Scientist: The target is an Mcm6 C-terminal winged-helix domain-containing protein from Strongyloidea. Its site spans helices, short strands and loops.

The target sequence is: MIDPSKLKITFEKYKRLADMLVLHMRSDEEGVDEEEYEGVRQDSLIDWYLEMIEGDLESEEDLNIQRTICQRVIRRLVTEDHVLIEMDSDEKNPLLCVHPNYVVTDQ

The starting 68-residue minibinder is: QPTLAERFIKILAKFYSKTFVLIFKVKLSELGREPTLEELEEIKEEVENFLSPPPRPKPSNPNEVILN

Backbone model:
């Protein structure tokens, strides 16, 4: 059972998840005309991630754990690392985009 | 006929990312009135400053991240 007040992961896992989200969001950005891009809703981004890892999930409990991890990773990317930017003030399902100057590195 | 702001945004879109232009539009909307060219240039500079320096993810402790 994961303590919902605190959750620890390796920096490697954090960075890997962050860059997976960023690459997806940038692919989405590339697929629309410049006047039509609005960003990605947080819930849509989480749903996409859970679909990507669905084959690795063994139970509903695993799914809920991974949803929580993803939610908190997104939160940290916004508030601490500033890799993601909130475009509106929707507290429950903010609209997100990737910081234009963020560089995804293999290292 | 396109407004000054619309022409400025069209030119901006040729040189900046879609996300940059989106952020610019959000800050422009906060002005709440038609901008002058000087104001458009000031908003552009504000967005550039807001986006500098490039973000760099960092651990909470060596090799660890604490997710609150």
């Amino acid at each position: 059972m994961i303590d919902p007040s605190k959750l620890k992961i390796t920096f490697e896992k954090y960075k890997r998840l962050a860059d997976m989200l960023v690459l997806h969001m940038r692919s989405d950005e590339e697929g629309v005309d410049e006047e039509e891009y609005e960003g990605v809703r947080q819930d849509s981004l989480i749903d996409w991630y859970l679909e990507m890892i669905e084959g690795d999930l063994e139970s509903e409990e695993d799914l809920n754990i991974q949803r929580t991890i993803c939610q908190r990773v997104i939160r940290r990317l916004v508030t601490e690392d500033h890799v993601l930017i909130e475009m509106d003030s929707d507290e429950k399902n903010p609209l997100l985009c990737v910081h234009p100057n963020y560089v995804v590195t293999d290292q | 006929q396109p407004t000054l702001a619309e022409r400025f945004i069209k030119i901006l879109a040729k040189f900046y990312s879609k996300t940059f232009v989106l952020i610019f539009k959000v800050k422009l909307s906060e002005l709440g009135r038609e901008p002058t060219l000087e104001e458009l240039e000031e908003i552009k500079e504000e967005v550039e400053n807001f986006l500098s320096p490039p973000p760099r993810p960092k651990p909470s402790n060596p090799n660890e991240v604490i997710l609150n």

Colleague: Every structure and binding outcome here is computed, not measured. Each step mutates the best design so far, the reference, which begins as the starting design.

Scientist: Take Val65→Leu, in the binder's strand. Val65 pairs its backbone with target Ile9 and rests against Phe11, Tyr14 and Arg76. How does the variant stack up against the reference?

Colleague: Behind it in predicted binding. Leucine touches target Ile9 and Thr10 but loses the backbone pairing. Valine's compact, beta-branched shape probably suits this strand better.

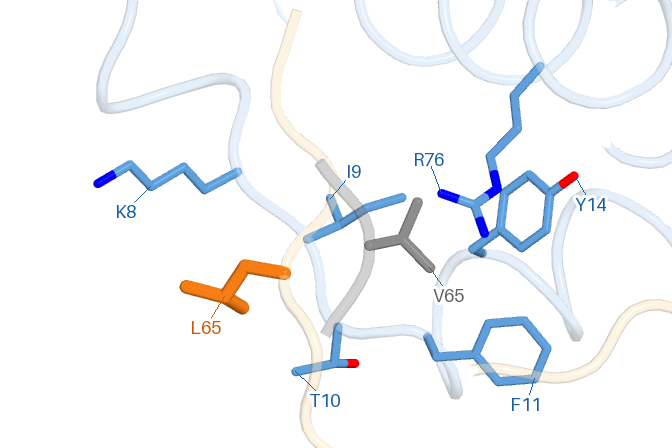
Val65→Leu, with the old side chain gray, the new one orange, and target residues including Ile9, Thr10 and Phe11 blue. Throughout, dashed lines are the polar contacts of just the one model drawn; the discussion ignores those that don't recur across predictions.

Scientist: Binder loop residue Pro57 touches target Phe11, Lys15, Asp81, Val83 and Tyr102. Is Pro57→Phe an upgrade?

Colleague: No, it's a predicted sideways move, so proline stays. The ring also reaches target Tyr14 and Leu77, but binder Lys58 loses its backbone hydrogen bonds to target Arg76 and Asp81. The gains and losses may cancel.

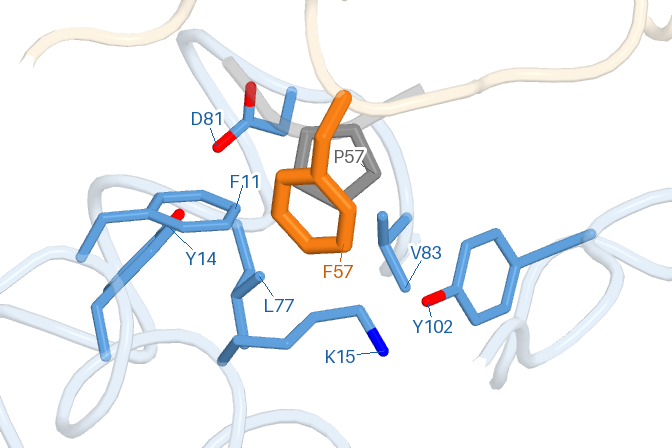
Pro57→Phe among target Phe11, Tyr14, Leu77 and Tyr102.

Scientist: Ser17, in a binder loop, only grazes target Glu29 and Pro100. Say whether Ser17→Asn raises binding.

Colleague: It doesn't; predicted binding falls sharply, and no reliable complex emerges. Such light contacts don't explain that, though the loop may need a small residue.

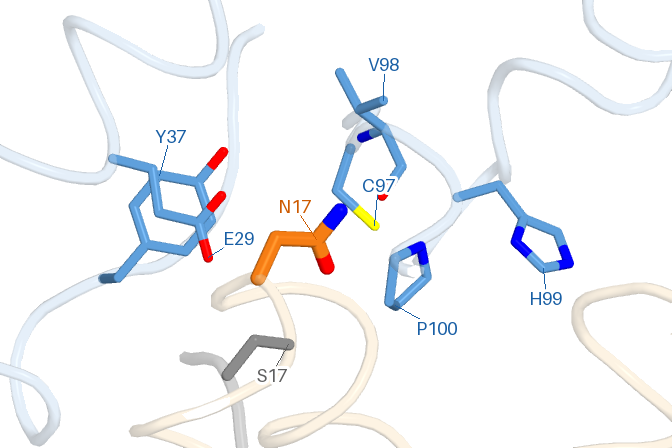
Ser17→Asn, overlaid on the reference pose, near target Glu29 and Pro100.

Scientist: In the binder's strand, Leu67 makes backbone hydrogen bonds with target Leu7 and Arg72, and nestles among those residues, Ile9 and Val73. Does Leu67→His bind more poorly or more strongly than the reference?

Colleague: Far more poorly, by prediction, and the binder cannot be placed with confidence. A polar ring probably fits badly in that largely aliphatic pocket.

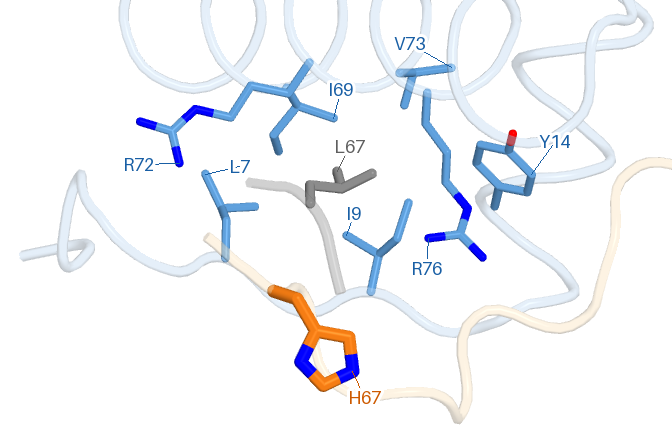
Leu67→His, overlaid on the reference pose, among target Leu7, Ile9, Arg72 and Val73.

Scientist: Binder loop residue Ser60 hydrogen-bonds to target Arg76. Where does Ser60→Ala stand against the reference?

Colleague: Far behind in predicted binding, with no dependable pose. Alanine removes just the hydroxyl, which suggests that its bond to the arginine holds this loop in place.

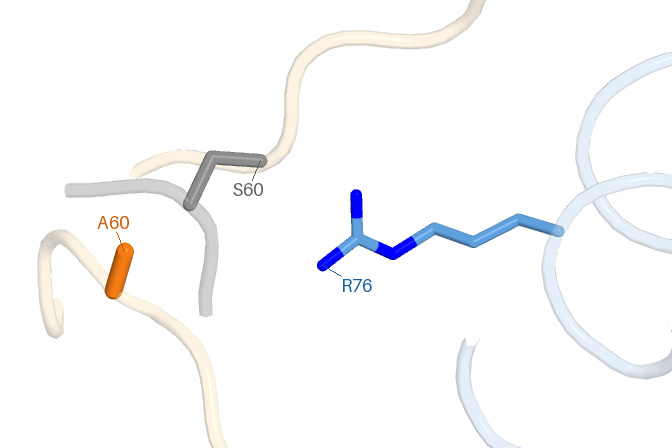
Ser60→Ala beside target Arg76.

Scientist: Next is Pro54→Asn/Leu67→Pro. The binder's loop proline leans on target Asn101, and its strand leucine fills the pocket by target Leu7. Is this an upgrade?

Colleague: No, it's a steep predicted downgrade, leaving the pose unresolved. Proline lacks the backbone NH used in strand pairing, so position 67 is a plausible culprit, but either mutation could contribute.

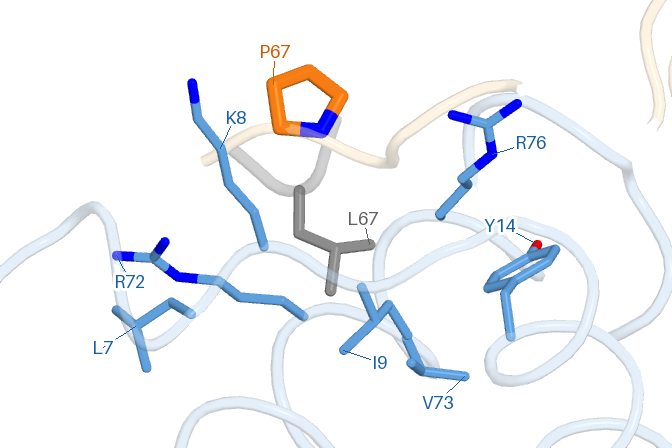
Leu67→Pro with target Leu7, Ile9, Arg72 and Val73.

Scientist: Asn63, in the loop before the binder's strand, pairs backbone to backbone with target Phe11. Does Asn63→Gln raise binding?

Colleague: It doesn't; modelled binding drops heavily, and no convincing complex forms. A backbone contact doesn't itself explain a side-chain preference, though asparagine may support a local turn that glutamine adopts less readily.

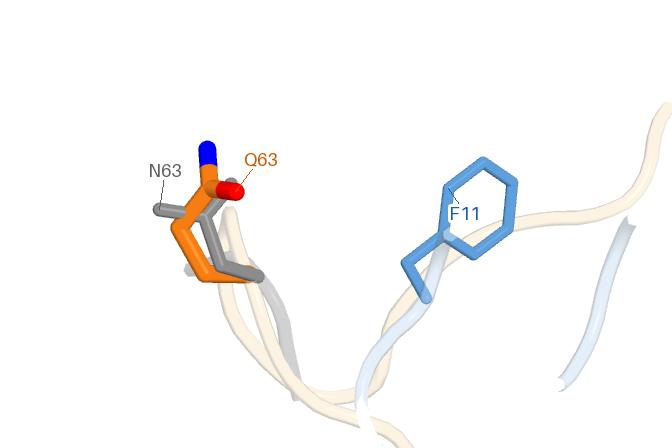
Asn63→Gln beside target Phe11.

Scientist: Leu67→Lys returns to the binder leucine lodged among target Leu7, Ile9, Arg72 and Val73. Is binding stronger, poorer or comparable?

Colleague: It is predicted to be poorer. Lysine finds no lasting contact, and the strand appears to slip, with binder Glu64 now pairing with target Phe11. The pocket probably resists burying a charge.

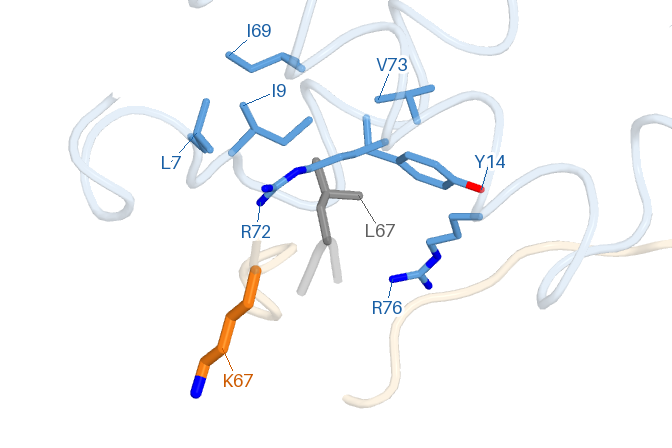
Leu67→Lys with target Leu7, Ile9, Arg72 and Val73.

Scientist: Consider Lys58→Gln/Glu64→Arg. Binder loop residue Lys58 bonds through its backbone to target Arg76 and Asp81, while strand residue Glu64 brushes target Lys8, Ile9 and Phe11. How does the pair stack up?

Colleague: Far behind the reference in computed binding. Gln58 disengages, Arg64 pairs with target Phe11, and binder Ser60 loses its bond to target Arg76. With binder Ile66 now pairing with target Ile9, the strand seems to have shifted register. Neither mutation can be blamed alone.

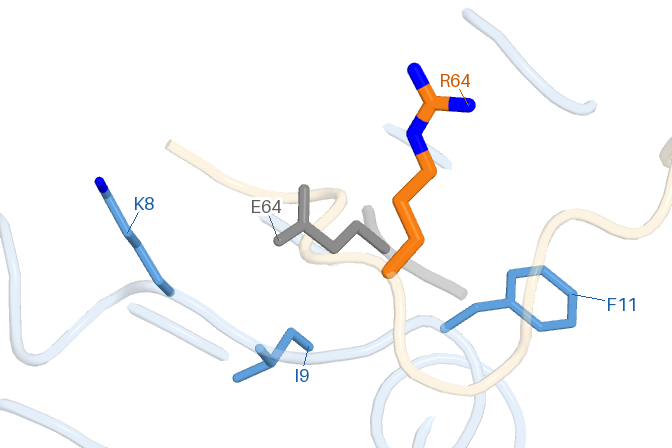
Glu64→Arg with target Lys8, Ile9 and Phe11.

Scientist: Ala13, in the binder's first helix, hardly reaches target Glu34. Is Ala13→Asp an upgrade?

Colleague: No, it's a predicted downgrade. Aspartate presses against target Glu34 and lies close to Glu35, so repulsion between negative charges is the likely cost.

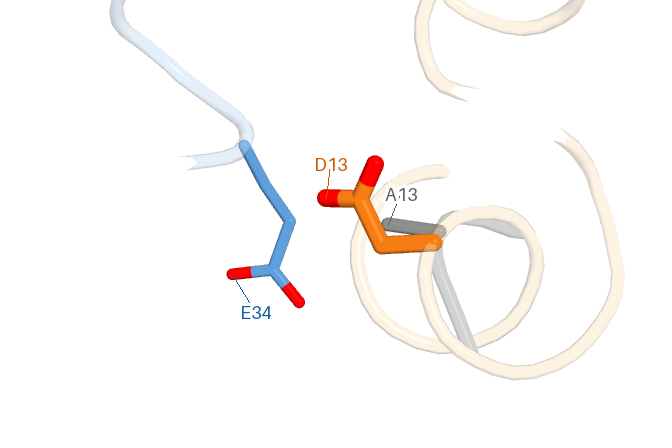
Ala13→Asp beside target Glu34.

Scientist: Thr19, in the binder's second helix, hydrogen-bonds to target Glu29 through both backbone and side chain, and touches Cys97 and Pro100. Say whether Thr19→Val raises binding.

Colleague: It doesn't; expected binding is much lower, with no trustworthy placement. Valine keeps threonine's shape but substitutes a methyl for the hydroxyl, perhaps forcing nonpolar bulk against the glutamate.

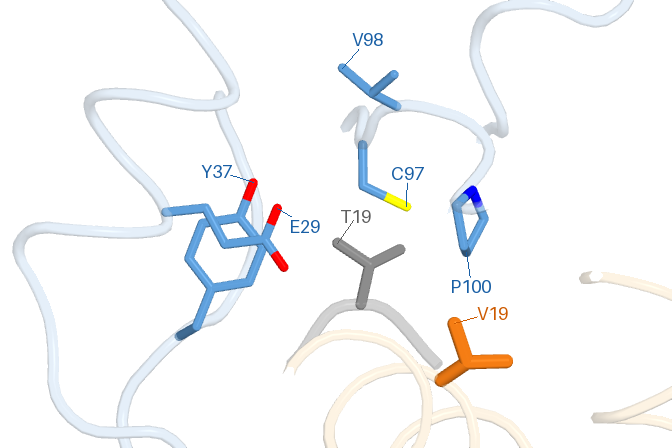
Thr19→Val, overlaid on the reference pose, near target Glu29, Cys97 and Pro100.

Scientist: Binder strand residue Ile66 lies against target Lys8. Would Ile66→Val bind more poorly than the reference, or at least as well?

Colleague: More poorly, in the prediction. Valine still touches target Lys8 and adds a backbone bond to Arg76, but binder Lys58 loses its bonds to target Arg76 and Asp81. The loop and strand seem to rearrange, though it is unclear why so small a trim does that.

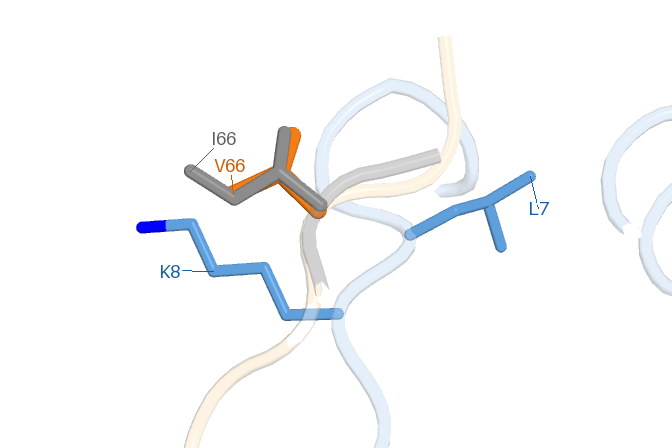
Ile66→Val with target Leu7 and Lys8.

Scientist: Leu51, in the binder's third helix, sits on target His99 and Pro100, with backbone bonds to His99 and Asn101. How does Leu51→Phe compare with the reference?

Colleague: It falls far behind in predicted binding. Phenylalanine keeps those contacts and reaches target Ile85, but binder Phe50 loses its own hold on that residue. The ring may displace its neighbor, although the contacts hardly account for so large a drop.

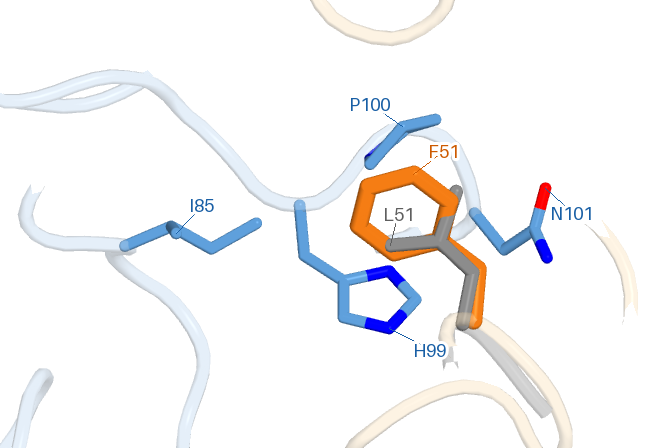
Leu51→Phe with target Ile85, His99, Pro100 and Asn101.

Scientist: Now Pro55→Ser/Ile66→Val. Binder loop residue Pro55 tucks among target His82, Val83, His99 and Tyr102, and the strand's Ile66 meets target Lys8. Is that an upgrade?

Colleague: No, it's a major predicted downgrade, without a credible pose. Ile66→Val alone costs less, suggesting that serine adds damage, perhaps by giving up proline's packing and rigidity.

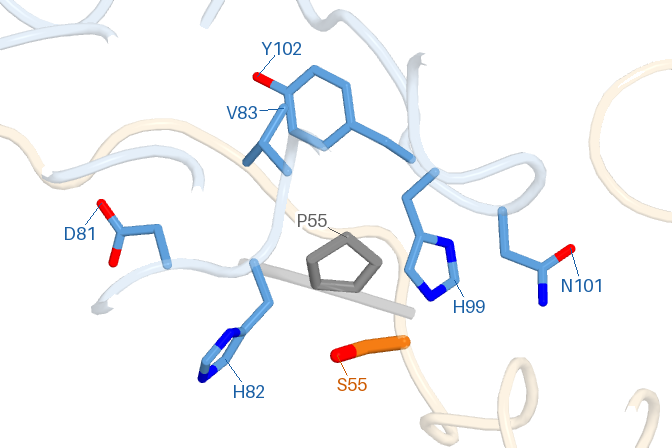
Pro55→Ser, overlaid on the reference pose, among target His82, Val83, His99 and Tyr102.

Scientist: Lys18, in the binder's second helix, hydrogen-bonds to the backbone of target Glu29 and Val32 and lies along Asp33, Glu34 and Tyr37. The binder's terminal Asn68 skims target Lys6 and Arg72. Does Lys18→Trp/Asn68→Asp raise binding?

Colleague: It doesn't; it greatly lowers predicted binding and leaves the placement uncertain. Losing a flexible, positive side chain at an acidic patch could explain it, but the mutations' effects aren't separated.

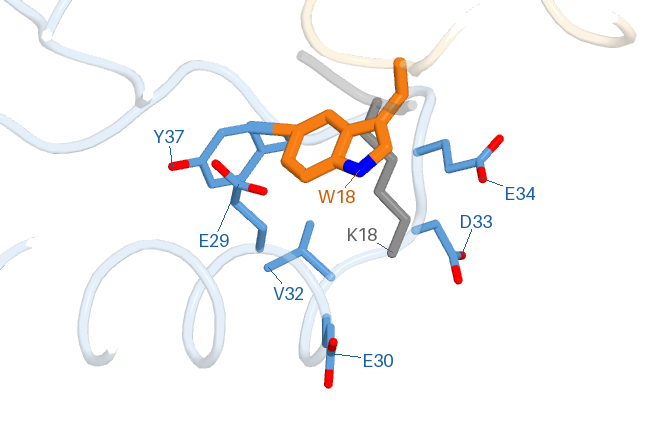
Lys18→Trp with target Glu29, Val32, Glu34 and Tyr37.

Scientist: Ile23→Met/Leu51→Met alters the binder's second and third helices, where Ile23 touches target Met87 and Leu51 covers target His99 and Pro100. Is binding poorer, stronger or comparable?

Colleague: It is modelled as far poorer, with no well-defined complex. Flexible methionines may pack less firmly than branched side chains, though either position could be responsible.

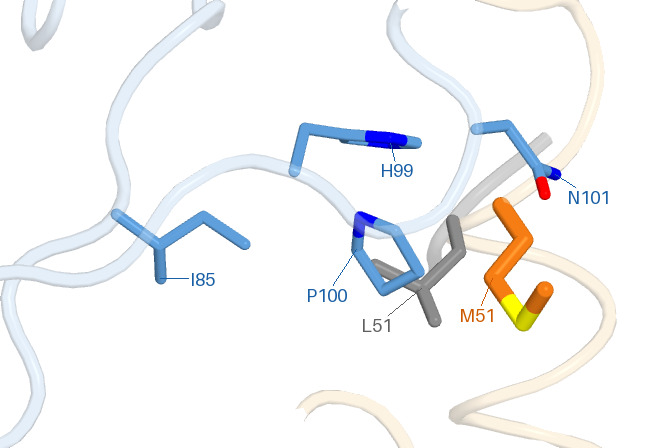
Leu51→Met with target Ile85, His99 and Pro100.

Scientist: Take Glu46→Lys/Pro57→Leu. Glu46, in the binder's third helix, has no persistent target contact; its loop residue Pro57 meets target Phe11, Lys15, Asp81, Val83 and Tyr102. How does this stack up?

Colleague: Far ahead in predicted binding, and it becomes the reference. Leu57 keeps target Phe11, Lys15 and Tyr102 while trading Asp81 and Val83 for Tyr14 and Ala18. Binder Lys58 retains the backbone bonds it loses with Pro57→Phe, so leucine may fill the pocket without disturbing the loop. Lys46 also lacks a stable contact, but could act through overall charge or helix stability, so neither mutation gets sole credit.

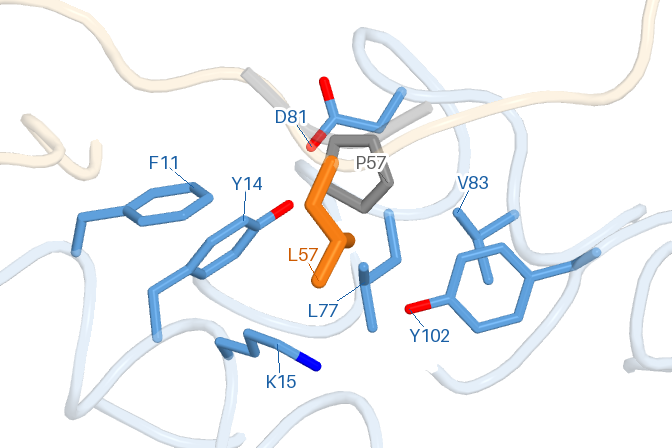
Pro57→Leu among target Phe11, Tyr14, Lys15 and Tyr102.

Scientist: Binder loop residue Pro53 just brushes target His99. Is Pro53→Ile an upgrade over the new reference?

Colleague: No, it's a predicted downgrade. Isoleucine touches target His82 and makes a backbone bond to His99, but binder Ala13 and Lys18 lose contacts at the target's acidic patch. Proline may help keep the binder seated across the whole site.

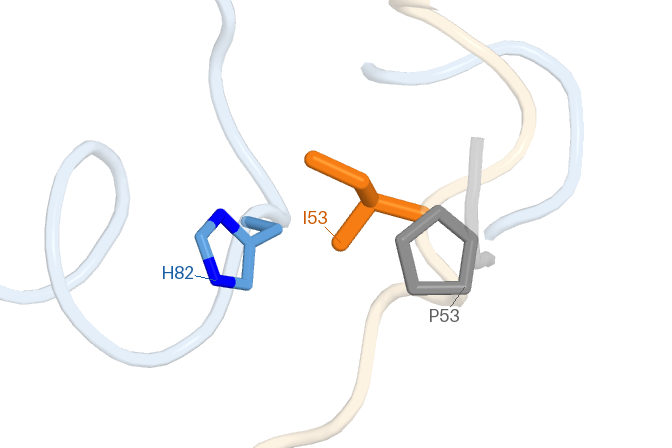
Pro53→Ile beside target His82, with the reference binder overlaid on the new pose.

Scientist: Binder Thr19 still bonds to target Glu29 and touches Cys97 and Pro100. Say whether Thr19→Ala raises binding.

Colleague: It does in the prediction, and the mutation is kept. Alanine retains the backbone bond to target Glu29 and the contact with Cys97, while binder Ile23 takes over packing against target Pro100. The hydroxyl is evidently dispensable here. Given valine's result on the earlier reference, a small, helix-friendly side chain probably fits better than a branched one.

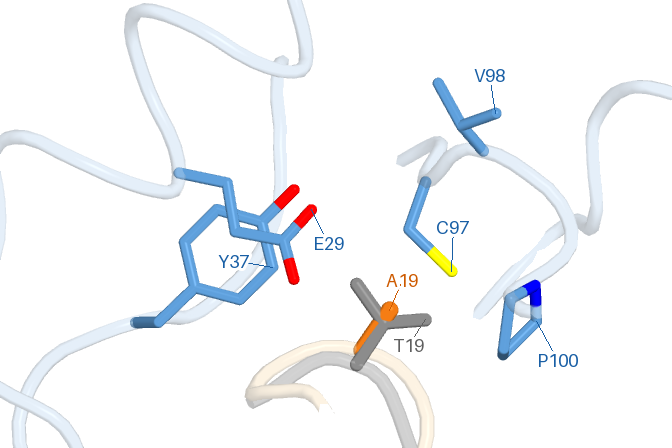
Thr19→Ala with target Glu29, Cys97 and Pro100.

Scientist: Which design comes out best overall?

Colleague: The one carrying Thr19→Ala/Glu46→Lys/Pro57→Leu. It is predicted to bind far better than the start, with a confidently modelled interface.

Its sequence is: QPTLAERFIKILAKFYSKAFVLIFKVKLSELGREPTLEELEEIKEKVENFLSPPPRLKPSNPNEVILN

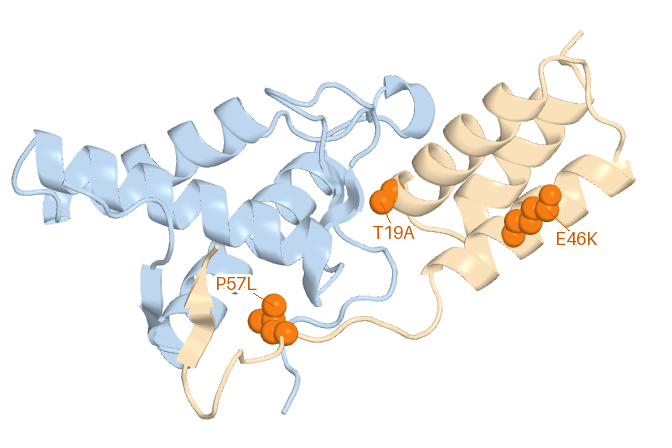
The final complex, with the target pale blue, the binder pale orange and the mutated side chains as orange spheres.

Scientist: So what does this target want from a binder?

Colleague: The predictions favor a strand paired along target Leu7 to Phe11, with binder Asn63 leading in, Val65 and Ile66 keeping the register, and Leu67 in the hydrophobic pocket. In the binder's loop they favor prolines at 53 and 55, Ser60's hydroxyl on target Arg76, and Lys58's backbone on target Arg76 and Asp81. Aliphatic Leu57 is favored too, at least alongside Lys46.

On the binder's helices, they favor positive Lys18 at the acidic patch, small residues at 19 and neighboring loop position 17, and branched hydrophobic Ile23 and Leu51 around target Pro100. They argue against polar residues at binder position 67, an acid at 13, valine at 19 and phenylalanine at 51, and against gaining a local contact at the expense of established ones elsewhere.